The surface that this minibinder covered on its target, a PPOX class probable F420-dependent enzyme from Actinomycetes, was made of strands bordered by loops and helices. Small nonpolar side chains and aromatic rings lay along it, beside a polar patch rich in arginine. Every structure and outcome described here came from computation, and no binding was tested experimentally.

Target sequence: MSKPDIPSEVVELLKKPNPAVMATVRPDGAPVSVATWYLWDDGRILLNLDAGRKRLEHLRADPRVSLTVLDSDSWYRHVSLQGTVTIEPDPDLSGIDRLSRHYTDKPYPDRDRPRVNAWLDIDTYHTWG

Starting binder sequence: NDDVLSEEEAREIVRYGILLAEKIGDYEKARKILEAVGNGPKAALIAIFFFSLMLGKHPDDLTLEDVKREYRSN

A model of the two together, with the target as the first chain:
Amino acid sequence: MSKPDIPSEVVELLKKPNPAVMATVRPDGAPVSVATWYLWDDGRILLNLDAGRKRLEHLRADPRVSLTVLDSDSWYRHVSLQGTVTIEPDPDLSGIDRLSRHYTDKPYPDRDRPRVNAWLDIDTYHTWG
Amino acid sequence: NDDVLSEEEAREIVRYGILLAEKIGDYEKARKILEAVGNGPKAALIAIFFFSLMLGKHPDDLTLEDVKREYRSN
């Protein structure tokens, strides 16, 4: 029921194509962090992964995610989002295309490998800077 | 297999990012950021982001070989 109210200044940061790190949990409980693209979409975050990545198996077993977004202009400033993801196929690559257009102004060039969306529902947030 | 770049691979990506920025000059802002943050997890993140934008590849598709190839072709 209660999603956090994210201040407009934080939403503005999240709307930019900033550098981001996604943290996931391995089956043995160890954390893994990777660079990723993300997109703010009306209160949720769209993430996308190559369907063959081991971290997809990790997310299916444990959907908890921490996403850290760095302000590209002042990178000691950042936002951390914590929540869980819902995995779905990216059937026409429209998810990766949305991300690609956001970050590069172009559709995603590799059309041959399957991808999946991971929709992050935000439970908490934390800011610095 | 583990999808996470090793510390050595991350260091090499940072090094290639600085070298490429110097070589072609078009990425002056990215080069200054990479030089300012040094060779740590922060510099690796910036370098991976830089190359992912340049090559149009999601970071989970980026490899050190992609980075080396881009450097050599410029």

The binder's third helix lay against the target's Pro19, Val21, Ala35, Trp37 and Tyr103, and the following loop reached the target's Asp50, Tyr108 and nearby arginines. Each variant was compared with its parent sequence, the best design up to that point. All substitutions were in the binder.

## Variant 1: Phe49Tyr

Phe49Tyr, in the third helix, came out far ahead in the prediction. Phenylalanine had rested against the target's Asn18, Pro19 and Tyr103. Tyrosine kept those contacts, extended to Pro17 and Ser72, and hydrogen-bonded to the Pro17 backbone. A ring tipped with a hydroxyl plausibly suited a site that offered both nonpolar surface and exposed backbone. This variant became the parent sequence.

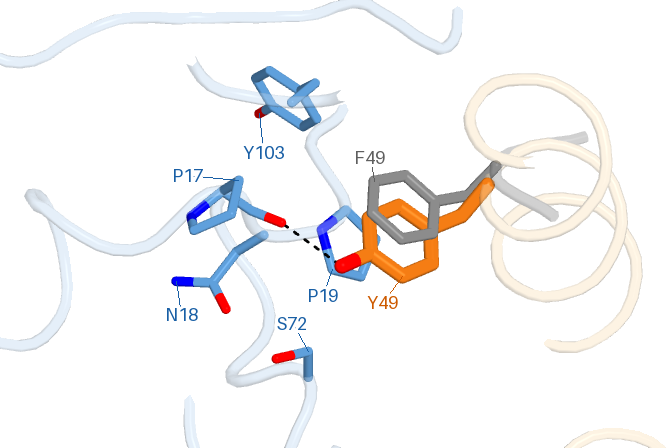
Phe49Tyr near the target's Pro17, Asn18, Pro19, Ser72 and Tyr103, with the old side chain gray, the new one orange and target residues blue. Here and below, any dashes link polar atoms that lie close in one sampled model; only those that persist from model to model count as bonds in the text.

## Variant 2: Lys42His

With Lys42His, also in the third helix, the design fell behind in the prediction. Lysine had lain against the target's Trp75, whereas histidine met Leu70. The long, flexible lysine may have fitted alongside the tryptophan better than a shorter, stiffer side chain could, and it was retained.

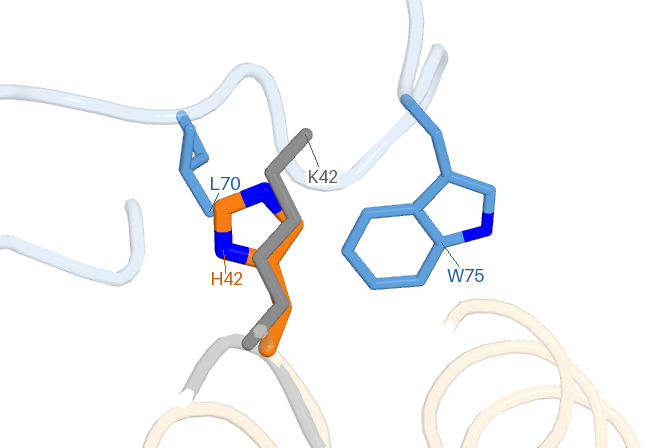
Lys42His beside the target's Leu70 and Trp75.

## Variant 3: Leu45Phe and Asp61Tyr

Leu45Phe and Asp61Tyr together came out behind in the prediction. In the third helix, leucine had fitted among the target's Pro19, Val21, Ala35 and Leu70; phenylalanine gained Val34 but lost Pro19 and Leu70. In the loop, aspartate had formed salt bridges with the target's Arg53, Arg113 and Arg115 and a hydrogen bond to Tyr108, while tyrosine merely leaned on Arg113. Either bulky ring could have been responsible, and neither was kept.

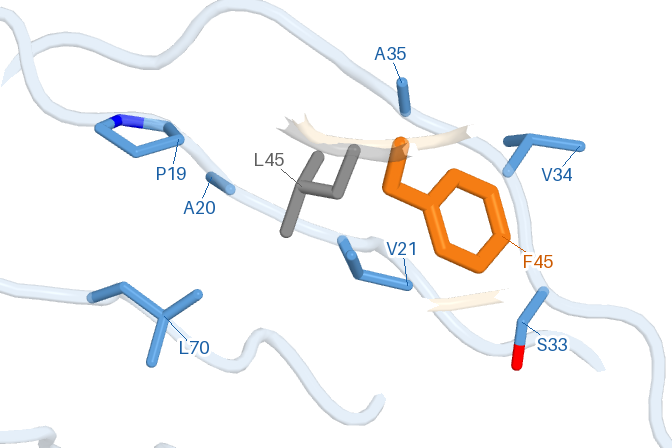
Leu45Phe among the target's Pro19, Val21, Val34, Ala35 and Leu70.

## Variant 4: Val4Leu and Lys57Ile

The loop substitutions Val4Leu and Lys57Ile left the prediction about level. Leucine settled against the target's Val32, which valine had only grazed, and isoleucine remained as marginal to the target's Trp37 and Tyr108 as lysine had been. Extra nonpolar surface at these edges brought no evident benefit, so the parent sequence stood.

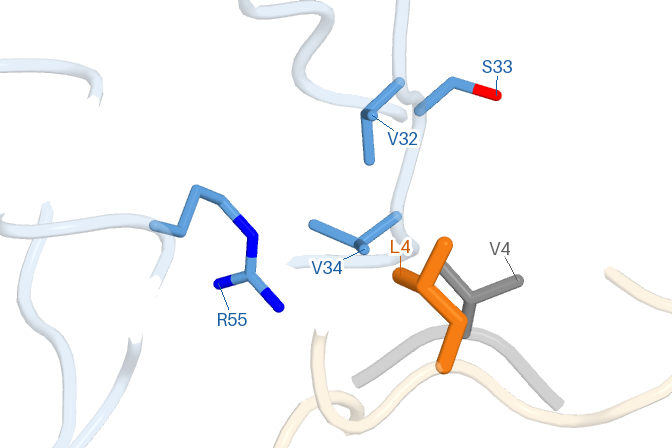
Val4Leu near the target's Val32, Val34 and Arg55.

## Variant 5: Glu35Leu and Tyr49Lys

Glu35Leu with Tyr49Lys came out far behind in the prediction. Position 35, in the second helix, only brushed the target's Trp75 with either residue. Lysine at 49 hydrogen-bonded to the target's Pro17 backbone and Ser72 and still touched Pro19, but gave up the packing against Asn18 and Tyr103. Losing the ring was the likelier cause, suggesting that hydrogen bonds could not replace its broad face. Both substitutions were dropped.

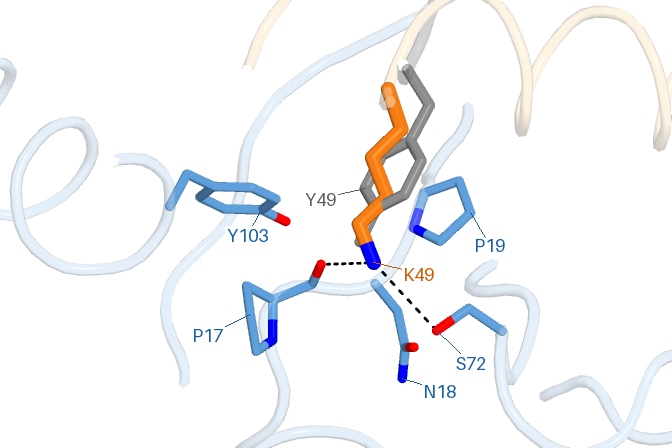
Tyr49Lys with the target's Pro17, Asn18, Pro19, Ser72 and Tyr103.

## Variant 6: Asp2Gln and Ser52Val

The prediction placed Asp2Gln with Ser52Val behind the parent sequence, which was kept. Neither residue at position 2 touched the target consistently. Serine at 52, in the third helix, had sat against the target's Trp37 and hydrogen-bonded to it. Valine has no hydroxyl and hardly reached the tryptophan, which probably explained the setback, although the pairing left that uncertain.

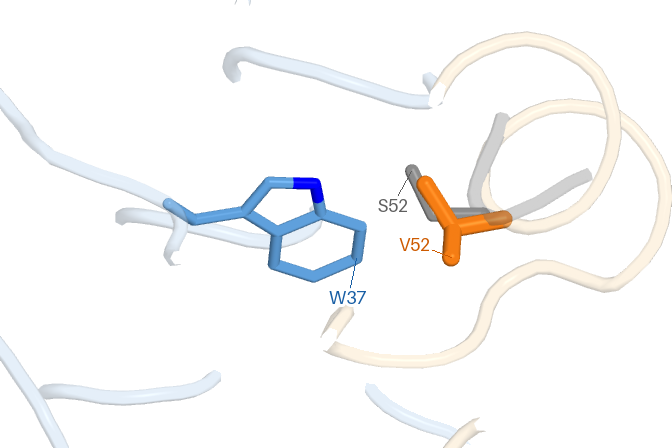
Ser52Val next to the target's Trp37.

## Variant 7: Pro59Ser

Pro59Ser came out roughly even in the prediction. The loop proline had contacted the target's Ala35, Thr36 and Trp37, and serine kept all but Trp37. Nearby, the binder's His58 lost its hydrogen bond to the target's Thr36, while the binder's Asp60 gained a backbone hydrogen bond with the target's Ala35. These changes may have offset each other, and proline stayed.

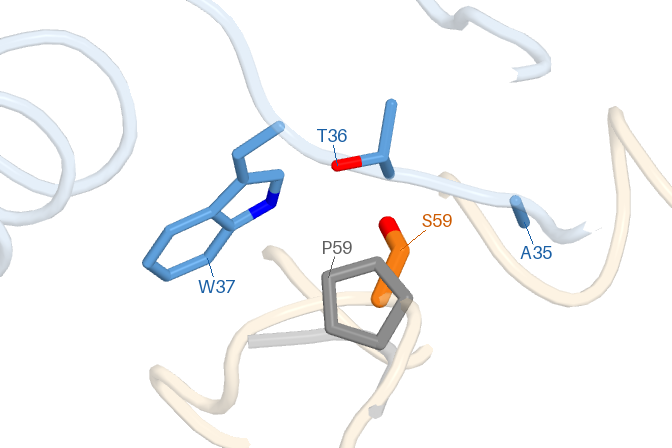
Pro59Ser against the target's Ala35, Thr36 and Trp37.

## Variant 8: Val4Pro and Tyr49Phe

Val4Pro combined with Tyr49Phe finished about level in the prediction and was not adopted. Proline made no lasting target contact, and the binder's Asp2 took over from Asp3 in pairing with the target's Arg53. Phenylalanine kept most of the ring packing but lost the target's Ser72 and the hydrogen bond to the Pro17 backbone.

Given the first variant, a drop might have been expected. The rearranged N-terminus may have compensated, or the hydroxyl may have mattered less than it first appeared; the contacts did not settle this.

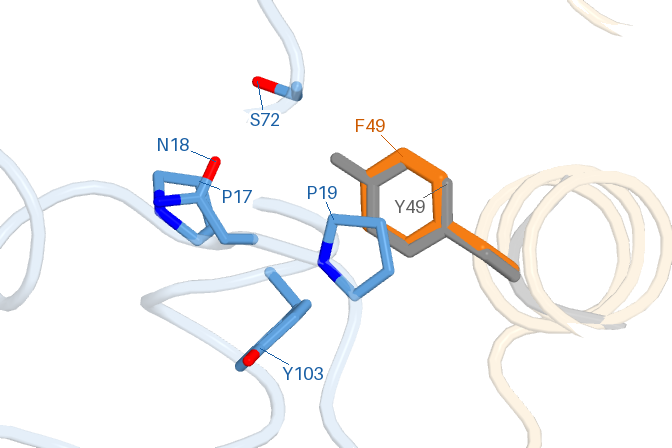
Tyr49Phe beside the target's Pro17, Asn18, Pro19, Ser72 and Tyr103.

## Variant 9: Ser52Asn

Ser52Asn came out far behind in the prediction and was discarded. Although asparagine can form hydrogen bonds, it lost serine's bond to the target's Trp37 and scarcely touched the ring. Taken with the valine result, this suggested that polarity was insufficient and that the site called for the size and reach of serine.

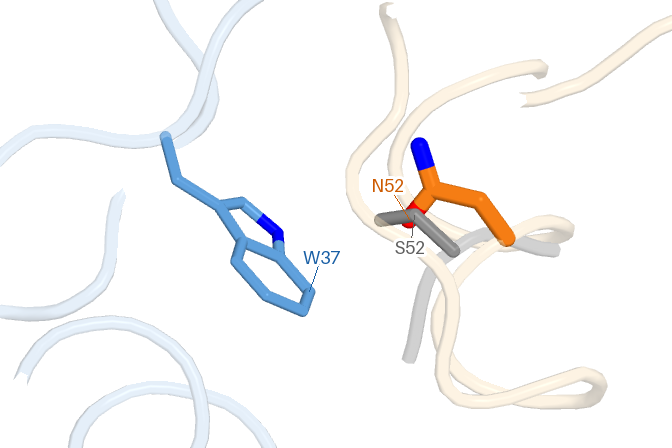
Ser52Asn alongside the target's Trp37.

## Variant 10: Asp3Gln

Asp3Gln, in the N-terminal loop, made little difference to the prediction. Aspartate had touched the target's Val34 and formed salt bridges with Arg53 and Arg55, whereas glutamine offered a neutral hydrogen bond to Arg53. Charge pairs at an interface edge compete with water, which may explain why these were dispensable. The parent sequence was unchanged.

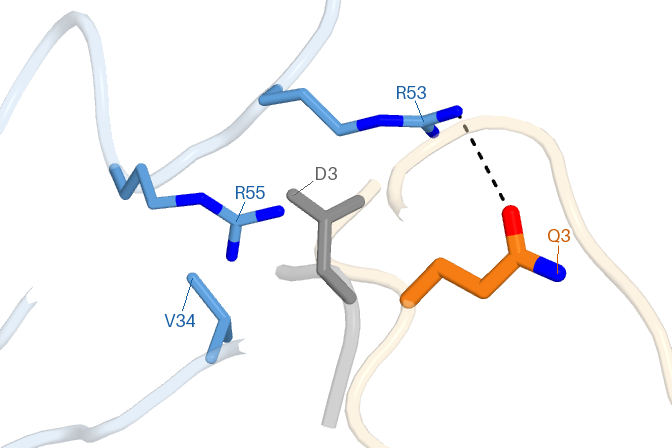
Asp3Gln near the target's Val34, Arg53 and Arg55.

## Variant 11: Lys57Glu and Asp61Leu

Lys57Glu and Asp61Leu put the design far behind in the prediction and were not kept. The binder could no longer be placed reliably on the target, so no new contacts could be read. Lysine had been peripheral, but aspartate had engaged the target's arginines and Tyr108. A nonpolar leucine in that polar patch was a plausible cause, though the charge reversal at 57 could also have contributed.

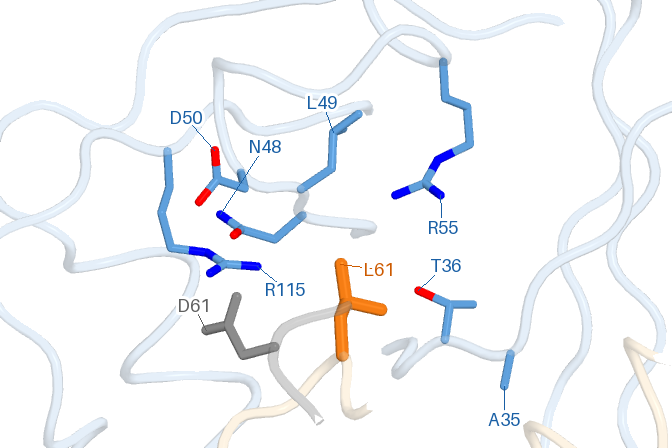
Asp61Leu, laid onto the parent's pose, near the target's Asn48, Asp50, Arg55 and Arg115.

## Variant 12: Val4Thr and Tyr49Ile

Val4Thr with Tyr49Ile trailed the parent sequence in the prediction, and neither was carried forward. Threonine had no stable target contact. Isoleucine touched the target's Pro19 and Ala35 but lost Pro17, Asn18, Ser72 and Tyr103, and the binder's neighboring Leu45 lost some packing too. A short, branched side chain seemed unable to span the surface that the ring had covered.

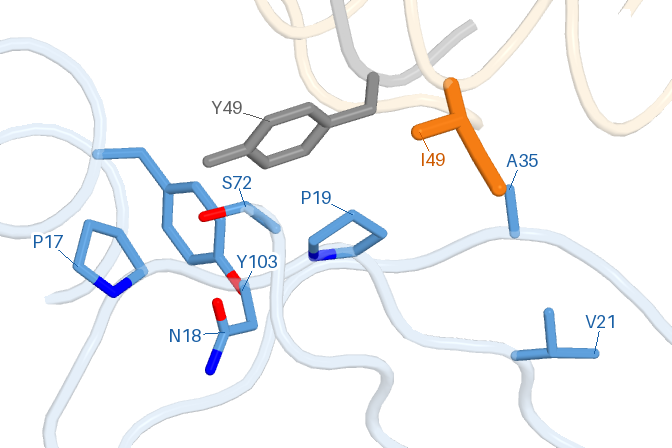
Tyr49Ile among the target's Pro17, Asn18, Pro19, Ala35 and Tyr103.

## Variant 13: Ser52Gln and Asp61Pro

Ser52Gln plus Asp61Pro came out far behind in the prediction, leaving the parent sequence in place. No dependable bound arrangement emerged. Glutamine enlarged the small residue facing the target's Trp37, while proline removed the carboxylate facing the target's arginines and would have constrained the loop. Either could have disrupted the interface.

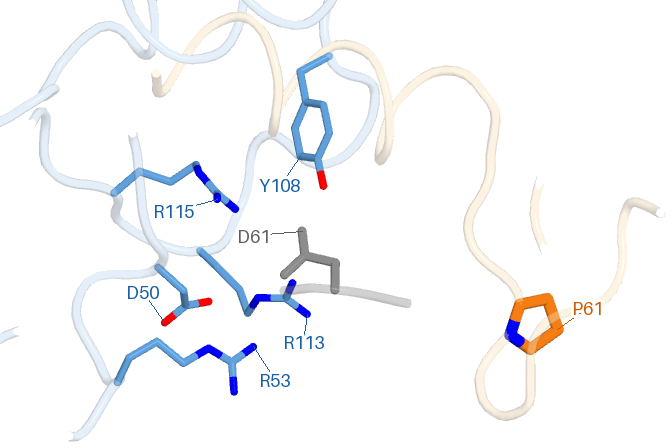
Asp61Pro, laid onto the parent's pose, with the target's Asp50, Arg53, Tyr108, Arg113 and Arg115.

## Variant 14: Asp61Asn and Ser73Glu

Asp61Asn together with Ser73Glu came out ahead in the prediction. For all its salt bridges, the binder's Asp61 had sat close to the like charge of the target's Asp50. Asparagine, similar in size but neutral, hydrogen-bonded to the target's Asp50, Tyr108 and Arg115, apparently turning a repulsion into a favorable contact.

Position 73, in the fourth helix, had no consistent target contact before or after. Asn61 was therefore the likelier source of the gain, though it was never tried alone. Both substitutions entered the new parent sequence.

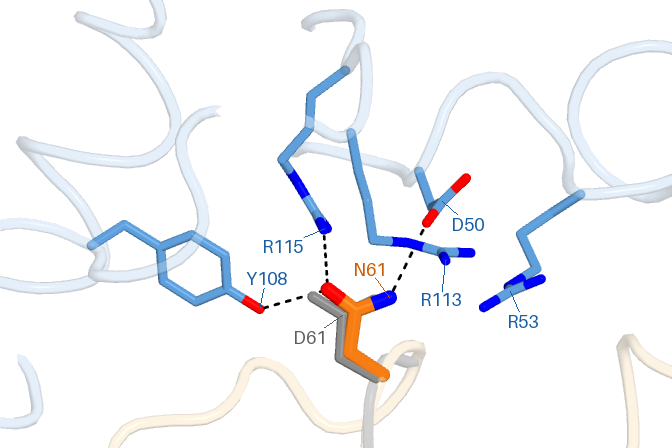
Asp61Asn amid the target's Asp50, Arg53, Tyr108, Arg113 and Arg115.

## Variant 15: Lys42His

On the new parent sequence, Lys42His again came out behind in the prediction. Here lysine had touched the target's Leu70 and hydrogen-bonded to the Trp75 backbone, and histidine preserved only the Leu70 contact. In both backgrounds histidine lost the link to Trp75, which suggested that lysine's reach mattered. Lysine remained.

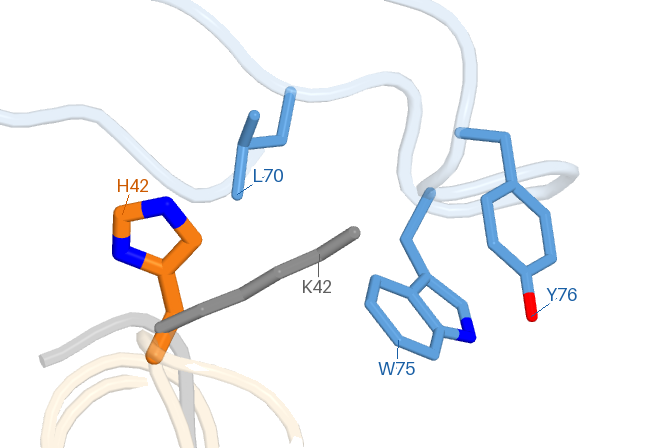
Lys42His near the target's Leu70, Trp75 and Tyr76.

## Variant 16: His58Asn

The loop substitution His58Asn lagged behind in the prediction and was set aside. Histidine had nestled among the target's Thr36, Trp37, Ile96, Tyr108 and Arg115, with hydrogen bonds to Thr36 and the Asn48 backbone. Asparagine bonded to the Trp37 and Asn48 backbones but lost Thr36 and Arg115. The smaller amide probably filled this pocket less completely than the ring.

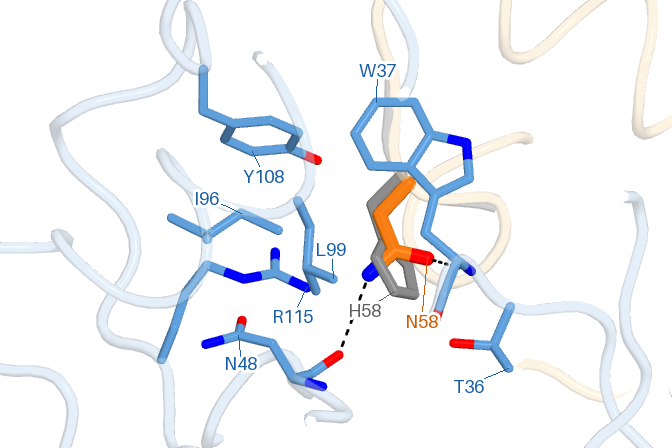
His58Asn surrounded by the target's Thr36, Trp37, Asn48, Ile96, Tyr108 and Arg115.

## Variant 17: Tyr49Leu and Pro59Ile

Tyr49Leu with Pro59Ile fell far behind in the prediction and was not retained. The binder's placement was too uncertain to assign contacts. Leucine removed the ring that had covered the target's Asn18, Pro19 and Tyr103, and isoleucine added bulk where proline had met the target's Ala35, Thr36 and Trp37. Their separate effects could not be distinguished.

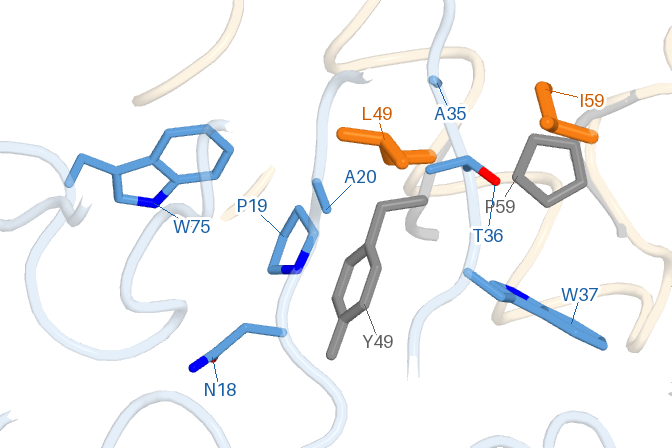
Tyr49Leu and Pro59Ile with the target's Asn18, Pro19, Ala35, Thr36 and Trp37.

## What the predictions favored

The best design overall was variant 14, carrying Phe49Tyr, Asp61Asn and Ser73Glu. It came out far ahead of the starting binder in the prediction, with a confidently modelled interface.

Final binder sequence: NDDVLSEEEAREIVRYGILLAEKIGDYEKARKILEAVGNGPKAALIAIYFFSLMLGKHPDNLTLEDVKREYREN

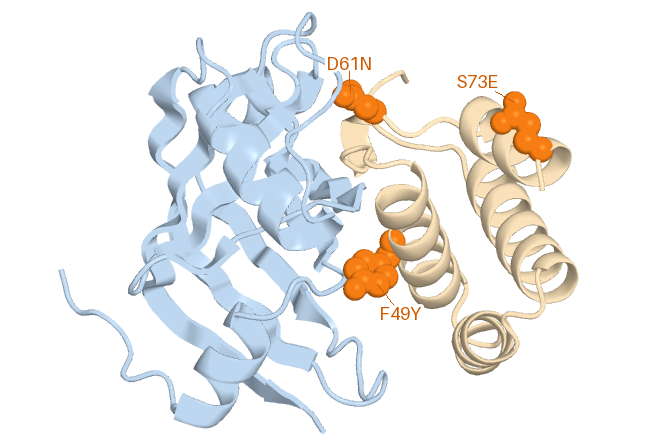
The whole final complex, with the target pale blue, the binder pale orange and the side chains that differ from the start as orange spheres.

The binder's third helix and the following loop carried the interface. In the helix, the predictions favored an aromatic ring at 49, preferably tyrosine, over the target's Pro19 and Tyr103, and a small serine at 52 to hydrogen-bond with the target's Trp37. They also preferred a long lysine at 42 reaching the target's Trp75 and, less certainly, leucine at 45 against the target's Val21 and Ala35.

In the loop, they favored histidine at 58 to fill its pocket and a compact polar residue at 61, probably best a neutral asparagine that could bond with both Asp50 and Arg115 of the target. Position 59 accepted proline or serine, and the N-terminus appeared tolerant of change. The predictions argued against larger residues at 52 and histidine at 42 and, on the evidence of paired substitutions, against nonaromatic residues at 49 and nonpolar or bulky ones at 61.